A two-helix minibinder against a bacterial GAF domain

The target, a GAF domain-containing protein from Gammaproteobacteria: MSHLLLAQWRSMTADESDLLVKSSQLSAFIMQTIEDISWAGFYWKRQGQLVVGAYQGPVACTRIALDKGVCGNCFTTGKVQIVDDVHSFAGHIACDINSASEVVYPLFYDDRCIGVFDIDSYKLARFDETIVKEIELICKDFMLTTDFTLINHW

The starting design, a 90-residue minibinder: GKEELEKELSMLKSMYRQAQRDYEGSIFFRNFNIQKYAKRKAAGKDAKKPLEDIKLFAKAVEKLKEKIVELKKEIAELKKEIKAVEKALA

This is the structural model for those sequences.
């Protein structure tokens, strides 16, 4: 039964390409379908910062420097960041003081990282390899199937 | 010890809740694709993908039913073990 969540995501969004709609749906989908998630949302690169986009969860940091926190490290390295304990991460930015673990995915368009998708949990080490991989596949499907023509106006 | 058993119980309950979410989602998307299949067939459109998804989610529903039953049994057995340890310590 591999990739059940990916299959659900693809079924839900097969006929949709709008960035606002799909980013809102992805954030909600993650919160709804995965146990013990406290926040799921986007940060897009705009004028030298990571700026919050569609998300689900408590109020969050609206702007993050490109090289700060788990999101900044994800953006600058272009690699998935898996943090089992955010309090052990050097330079962690605590937008939600109760957050315990975090995974952040880089989002590539035209071979450039244009933002990140950030997921938090109040439980330590919430993000094992299996769920990390399935969310990665969902992010790739999102990036391949979404119309990004409007992102140039951000 | 009791503390270790309570941690295991918490883990099993979390797995049970996740399996329930997976089950509910699989039922929803099985039904979603049954409707999509019917619409495409009526319109004379290709319906191969919806049909594949119906089969996928129907299989998932059956597997998740079994997983949920197994988790309920494990949770019940562990609760009995914890209660026995509590009685022995009193």
């Amino acid at each position: 039964m591999s990739h059940l969540l990916l299959a659900q995501w693809r079924s839900m969004t097969a006929d949709e390409s709008d960035l606002l709609v799909k980013s809102s749906q992805l954030s909600a989908f993650i919160m709804q379908t995965i146990e013990d998630i406290s926040w799921a949302g986007f940060y897009w690169k705009r004028q030298g910062q990571l700026v919050v986009g569609a998300y689900q969860g408590p109020v969050a940091c609206t702007r993050i420097a490109l090289d700060k926190g788990v999101c900044g490290n994800c953006f600058t390295t272009g690699k998935v960041q898996i943090v089992d304990d955010v309090h052990s991460f050097a330079g962690h930015i605590a937008c939600d003081i109760n957050s315990a673990s975090e995974v952040v995915y880089p989002l590539f368009y035209d071979d450039r990282c244009i933002g990140v998708f950030d997921i938090d949990s109040y439980k330590l080490a919430r993000f094992d390899e299996t769920i990390v991989k399935e969310i990665e596949l969902i992010c790739k499907d999102f990036m391949l199937t979404t119309d990004f023509t409007l992102i140039n106006h951000w | 010890g009791k503390e270790e058993l309570e941690k295991e119980l918490s883990m099993l309950k979390s797995m049970y809740r996740q399996a329930q979410r997976d089950y509910e989602g699989s039922i929803f998307f099985r039904n979603f694709n049954i409707q999509k299949y019917a619409k495409r067939k009526a319109a004379g459109k290709d319906a191969k993908k919806p049909l594949e998804d119906i089969k996928l989610f129907a299989k998932a529903v059956e597997k998740l039913k079994e997983k949920i039953v197994e988790l309920k049994k494990e949770i019940a057995e562990l609760k009995k073990e914890i209660k026995a340890v509590e009685k022995a310590l009193a």

The site centered on the target's N-terminal helix and the stretch from Q32 to E35. From the binder's first helix, R17 and R21 formed salt bridges with target E35, D22 lay against L4, and F29 rested on Q8 and M12. From the second, F57 covered target L4, A7 and Q8, and A60 met M1. Binder N33 and D53 hydrogen-bonded to target S11. All structures and binding outcomes here were computed, and none was measured.

The first mutant, R21K, was predicted to bind better and was carried forward. Like arginine, the lysine paired with target E35 and hydrogen-bonded to the backbone of Q32, so the contacts did not explain the gain.

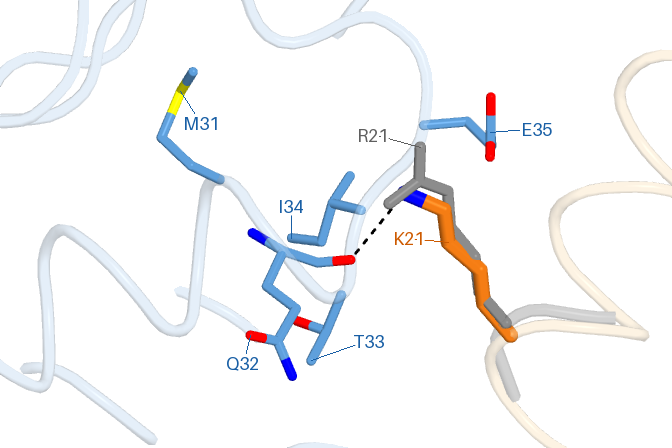
R21K beside target Q32, T33 and E35, with the old side chain gray, the new one orange and target residues blue. Throughout, dashed lines are the polar contacts of just the one model drawn; only those that persist from model to model count as bonds in the text.

With K21H + F29N + A60Y, predicted binding was greatly reduced, and no reliable binding mode emerged. Histidine is shorter than lysine and mostly neutral, which probably weakened the pairing with target E35. The mutant also removed the ring covering target M12 and added bulk near M1.

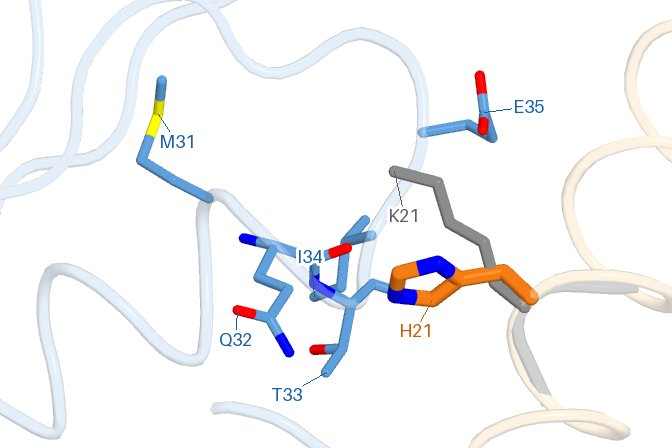
K21H laid onto the earlier design's pose, near target Q32 and E35.

K21M + D22E + N33A was predicted to bind worse. The binder docked differently, with M21 against target L6, K140, D141 and L144, E22 grazing the N-terminal helix, and A33 free of lasting contacts. Losing the polar links to target E35 and S11 may have released the original orientation.

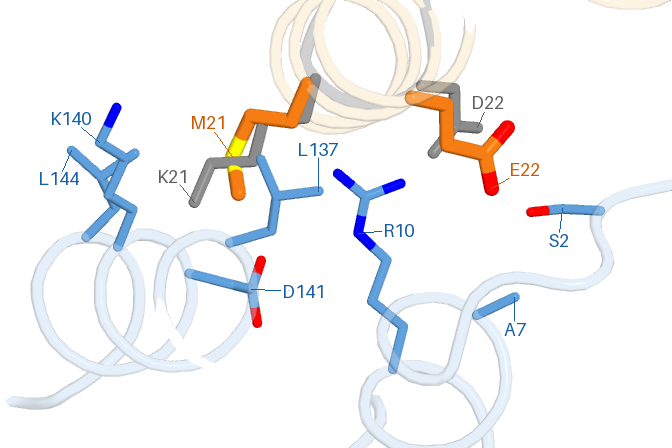
K21M and D22E with the old binder laid onto the new pose, near target R10, K140, D141 and L144.

S10D + M11D + Q35K improved predicted binding, and all three mutations were kept. None of the original side chains had held the target. Binder D10 now formed a salt bridge with target K123, and binder R17 no longer sat near that like charge. Better charge matching was a plausible cause, although D11 and K35 could have helped indirectly.

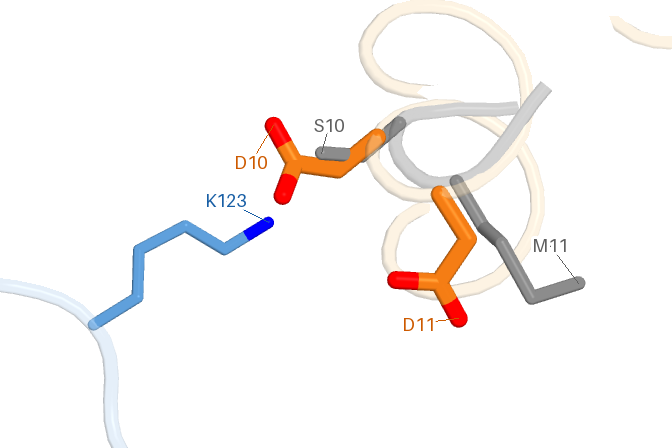
S10D and M11D with target K123.

F32N was predicted to destabilize the complex. The phenylalanine had only brushed target S11, and asparagine made no persistent contact. Binder F57 gained contact with S11 while D53 lost its hydrogen bond there, suggesting that the ring had helped position its neighbors.

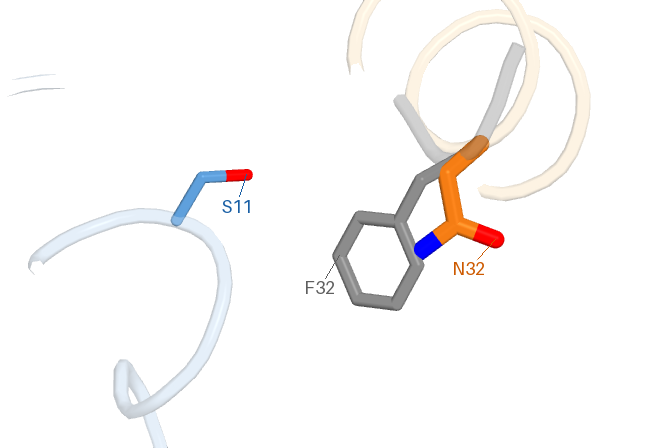
F32N near target S11.

Q18R + G25M + A60V was predicted to stabilize the complex and became the best design so far. Position 18 traded hydrogen bonds to the target backbone at T33 and E35 for a salt bridge with E134. Where glycine had scarcely reached target Q8, methionine lay across Q32 and T33, and valine firmed up a faint contact with M1 and L4. Binder S26 gained a hydrogen bond to target Q8, and binder F29 reached the target's own F29. The larger side chains probably filled gaps, but their contributions could not be separated.

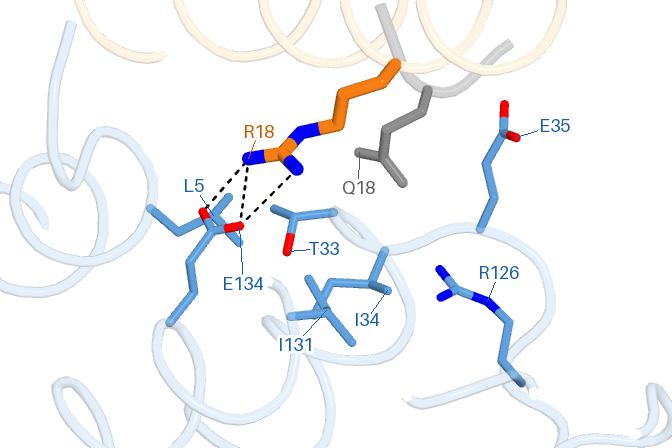
Q18R among target T33, E35, I131 and E134.

Predicted binding fell sharply with F29Y + R40Y + D53L. Y29 kept target Q8 and M12 and touched S11, but lost target F29. Y40 reduced a salt bridge with target D15 to a hydrogen bond, and L53 could only lean on the S11 that aspartate had hydrogen-bonded. Binder S26 also let go of Q8. Weaker polar pairing may have compounded a poorer aromatic fit.

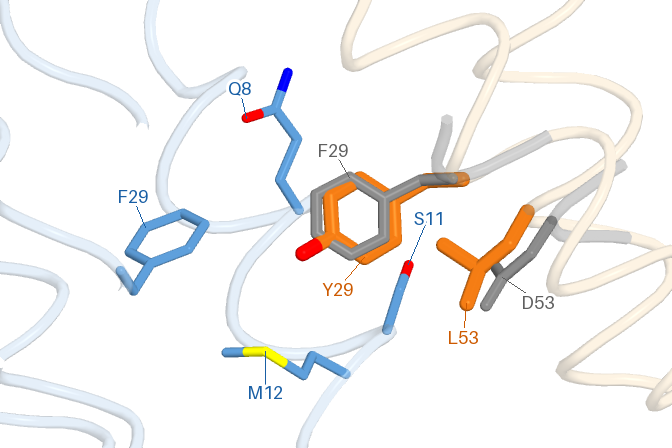
F29Y and D53L with target Q8, S11, M12 and F29.

F29M + K36R + F57Y was predicted to bind much worse. M29 likewise lost target F29, while R36 preserved the lysine's salt bridge with D15. Y57 gained hydrogen bonds to the backbone of target A7 and Q8 but no longer packed against L4 and A7. The new bonds apparently did not repay the lost nonpolar contact.

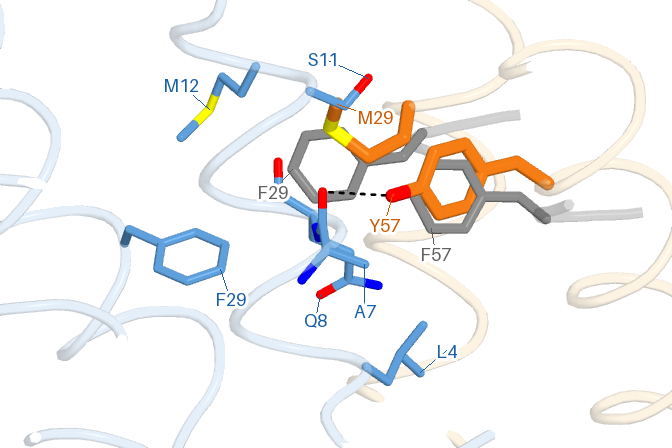
F57Y and F29M with target L4, A7, Q8, M12 and F29.

For M25K + N33H + V60I, predicted binding was strongly reduced, and the binder could not be placed with confidence. A charge replaced the methionine lying on target Q32 and T33, and larger side chains faced S11 and M1. Either charge burial or crowding could have been responsible.

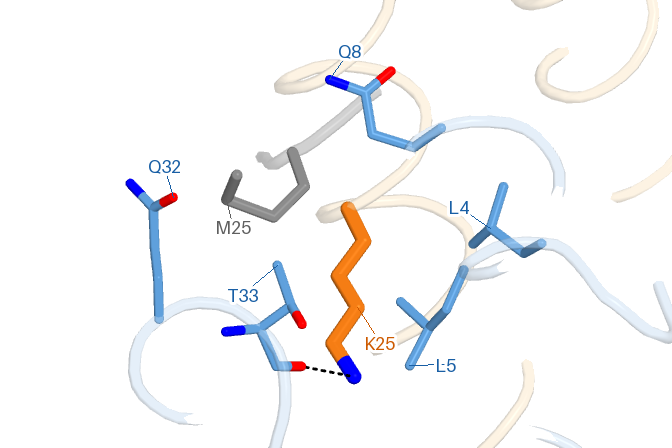
M25K near target Q8, Q32 and T33.

F29W + L56F was predicted to destabilize the complex markedly. Tryptophan retained target Q8 and M12 but not F29, and position 56 shifted from target M1 to L4 and A7. Binder M25 lost Q32 and T33, and S26 lost Q8, as though the bigger rings had propped the surfaces apart. Tyrosine, methionine and tryptophan at binder position 29 had now all missed target F29, though always alongside other mutations.

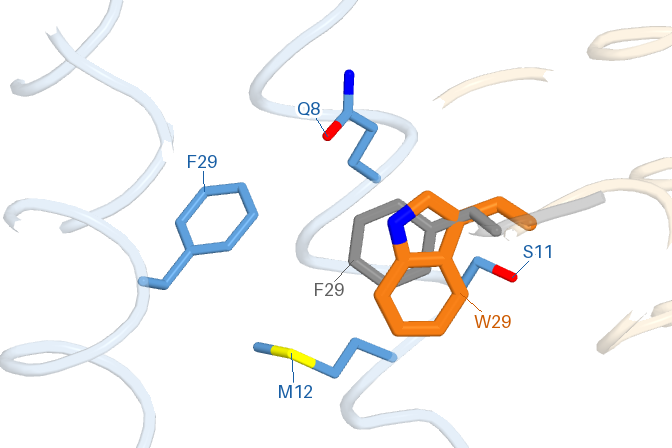
F29W with target Q8, S11, M12 and F29.

N33W alone greatly reduced predicted binding and left no dependable pose. Asparagine had hydrogen-bonded to target S11, and the bulky indole probably could not fit the same space.

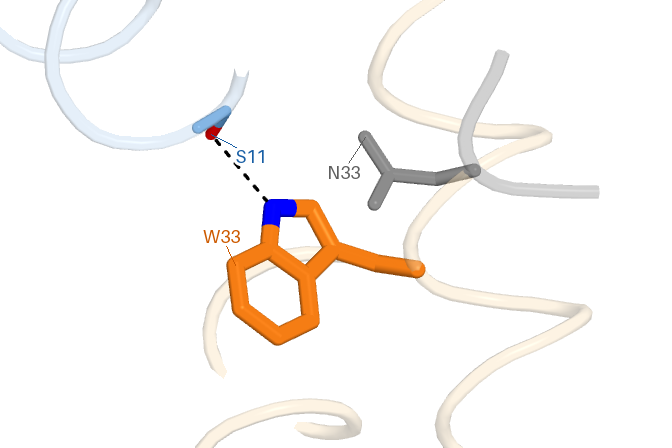
N33W near target S11.

S26L was predicted to bind far worse, also without a trustworthy pose. Serine had hydrogen-bonded to target Q8. Leucine cannot supply that bond and may have crowded a close approach between the helices.

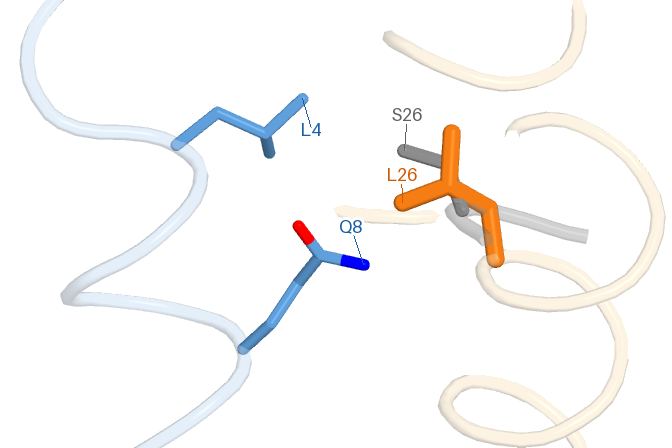
S26L near target L4 and Q8.

With N33D + K49Q, predicted binding was improved, and both mutations were retained. Aspartate, nearly the shape of asparagine, kept the hydrogen bond to target S11. Glutamine settled against target A14, where lysine had made no lasting contact. Binder K36 exchanged its salt bridge with D15 for a hydrogen bond to the S11 backbone, and binder F29 added target T33. The gain may have reflected a closer overall fit.

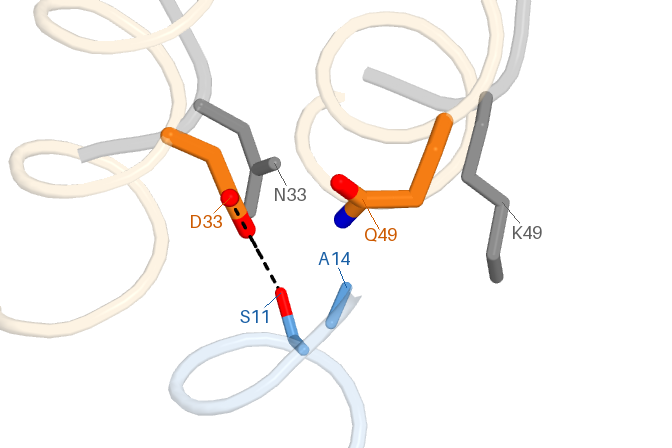
N33D and K49Q with target S11 and A14.

F32R + Q49M + V60M was predicted to weaken binding severely, and its placement was uncertain. Binder F32 had by then come to rest on target M12, an unpromising partner for a charged arginine. The methionines also altered the residues facing target A14, M1 and L4, leaving the cause unresolved.

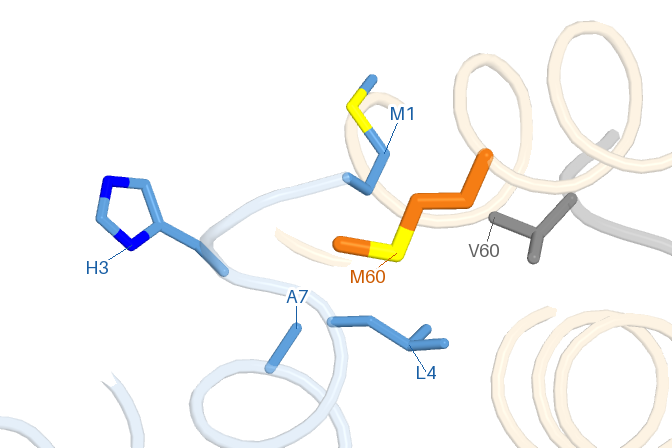
V60M near target M1, L4 and A7.

R18K + R40K + D53S was predicted to bind much worse despite preserving both positive charges. K40 still paired with target D15, but K18 lost E134, perhaps for want of arginine's reach. S53 kept the hydrogen bond to target S11 without the aspartate's packing, and binder Q49 added its own bond to S11.

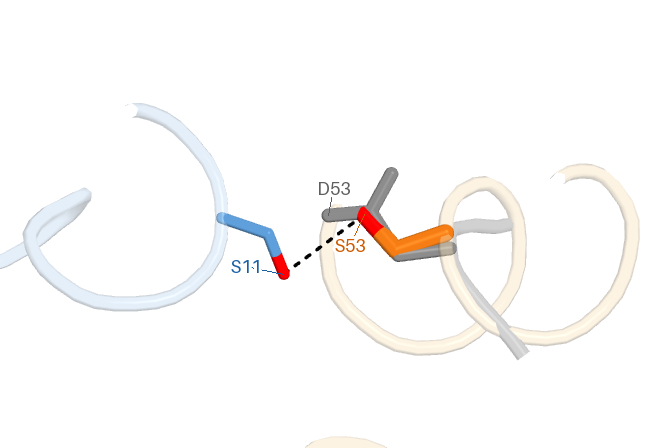
D53S beside target S11.

R17K + R40Q + F57Y sharply reduced predicted binding and gave no credible pose. Binder R17 had been only marginally in touch with target E35. Likelier causes were removing the charge that paired with D15 and adding a hydroxyl to the ring covering L4, A7, Q8 and S11.

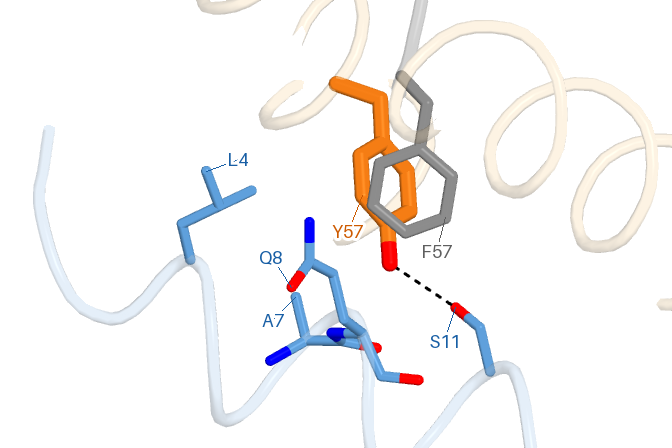
F57Y near target L4, A7, Q8 and S11.

The best design overall carried S10D + M11D + Q18R + R21K + G25M + N33D + Q35K + K49Q + A60V. It was predicted to bind far better than the starting design, with a confidently modelled interface.

Its sequence: GKEELEKELDDLKSMYRRAQKDYEMSIFFRNFDIKKYAKRKAAGKDAKQPLEDIKLFAKVVEKLKEKIVELKKEIAELKKEIKAVEKALA

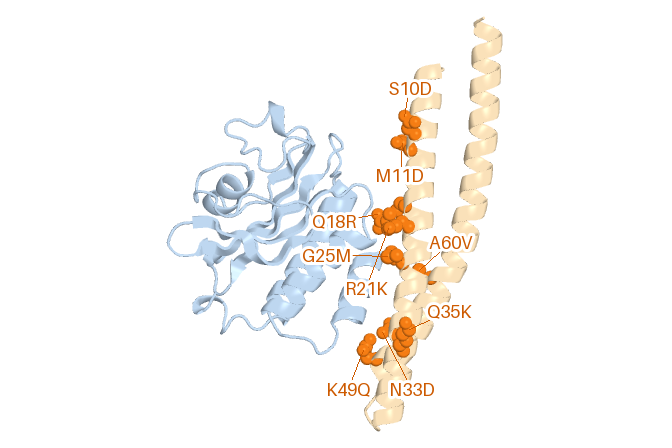
The final complex, with the target pale blue, the binder pale orange and side chains that differ from the start as orange spheres.

The predictions favored a binder with a fitted nonpolar core: phenylalanine at 29 against target Q8, M12 and F29, at 32 against M12, and at 57 along L4, A7, Q8 and S11. Methionine at 25 covered target Q32 and T33, and valine at 60 covered M1 and L4. Within this surface, compact polar side chains were preferred, with serine at 26 for target Q8 and aspartates at 33 and 53 for S11. Around it, the favored residues were arginine at 18 for target E134, lysine at 21 near Q32 and E35, a positive charge at 40 for D15, and glutamine at 49 beside A14.

The clearest things to avoid, each predicted from a single mutation, were a bulky nonpolar side chain at binder position 26 or 33 and asparagine in place of the ring at 32. Replacing F29 or F57, or enlarging V60, was also consistently disfavored, although that evidence came only from combined mutations.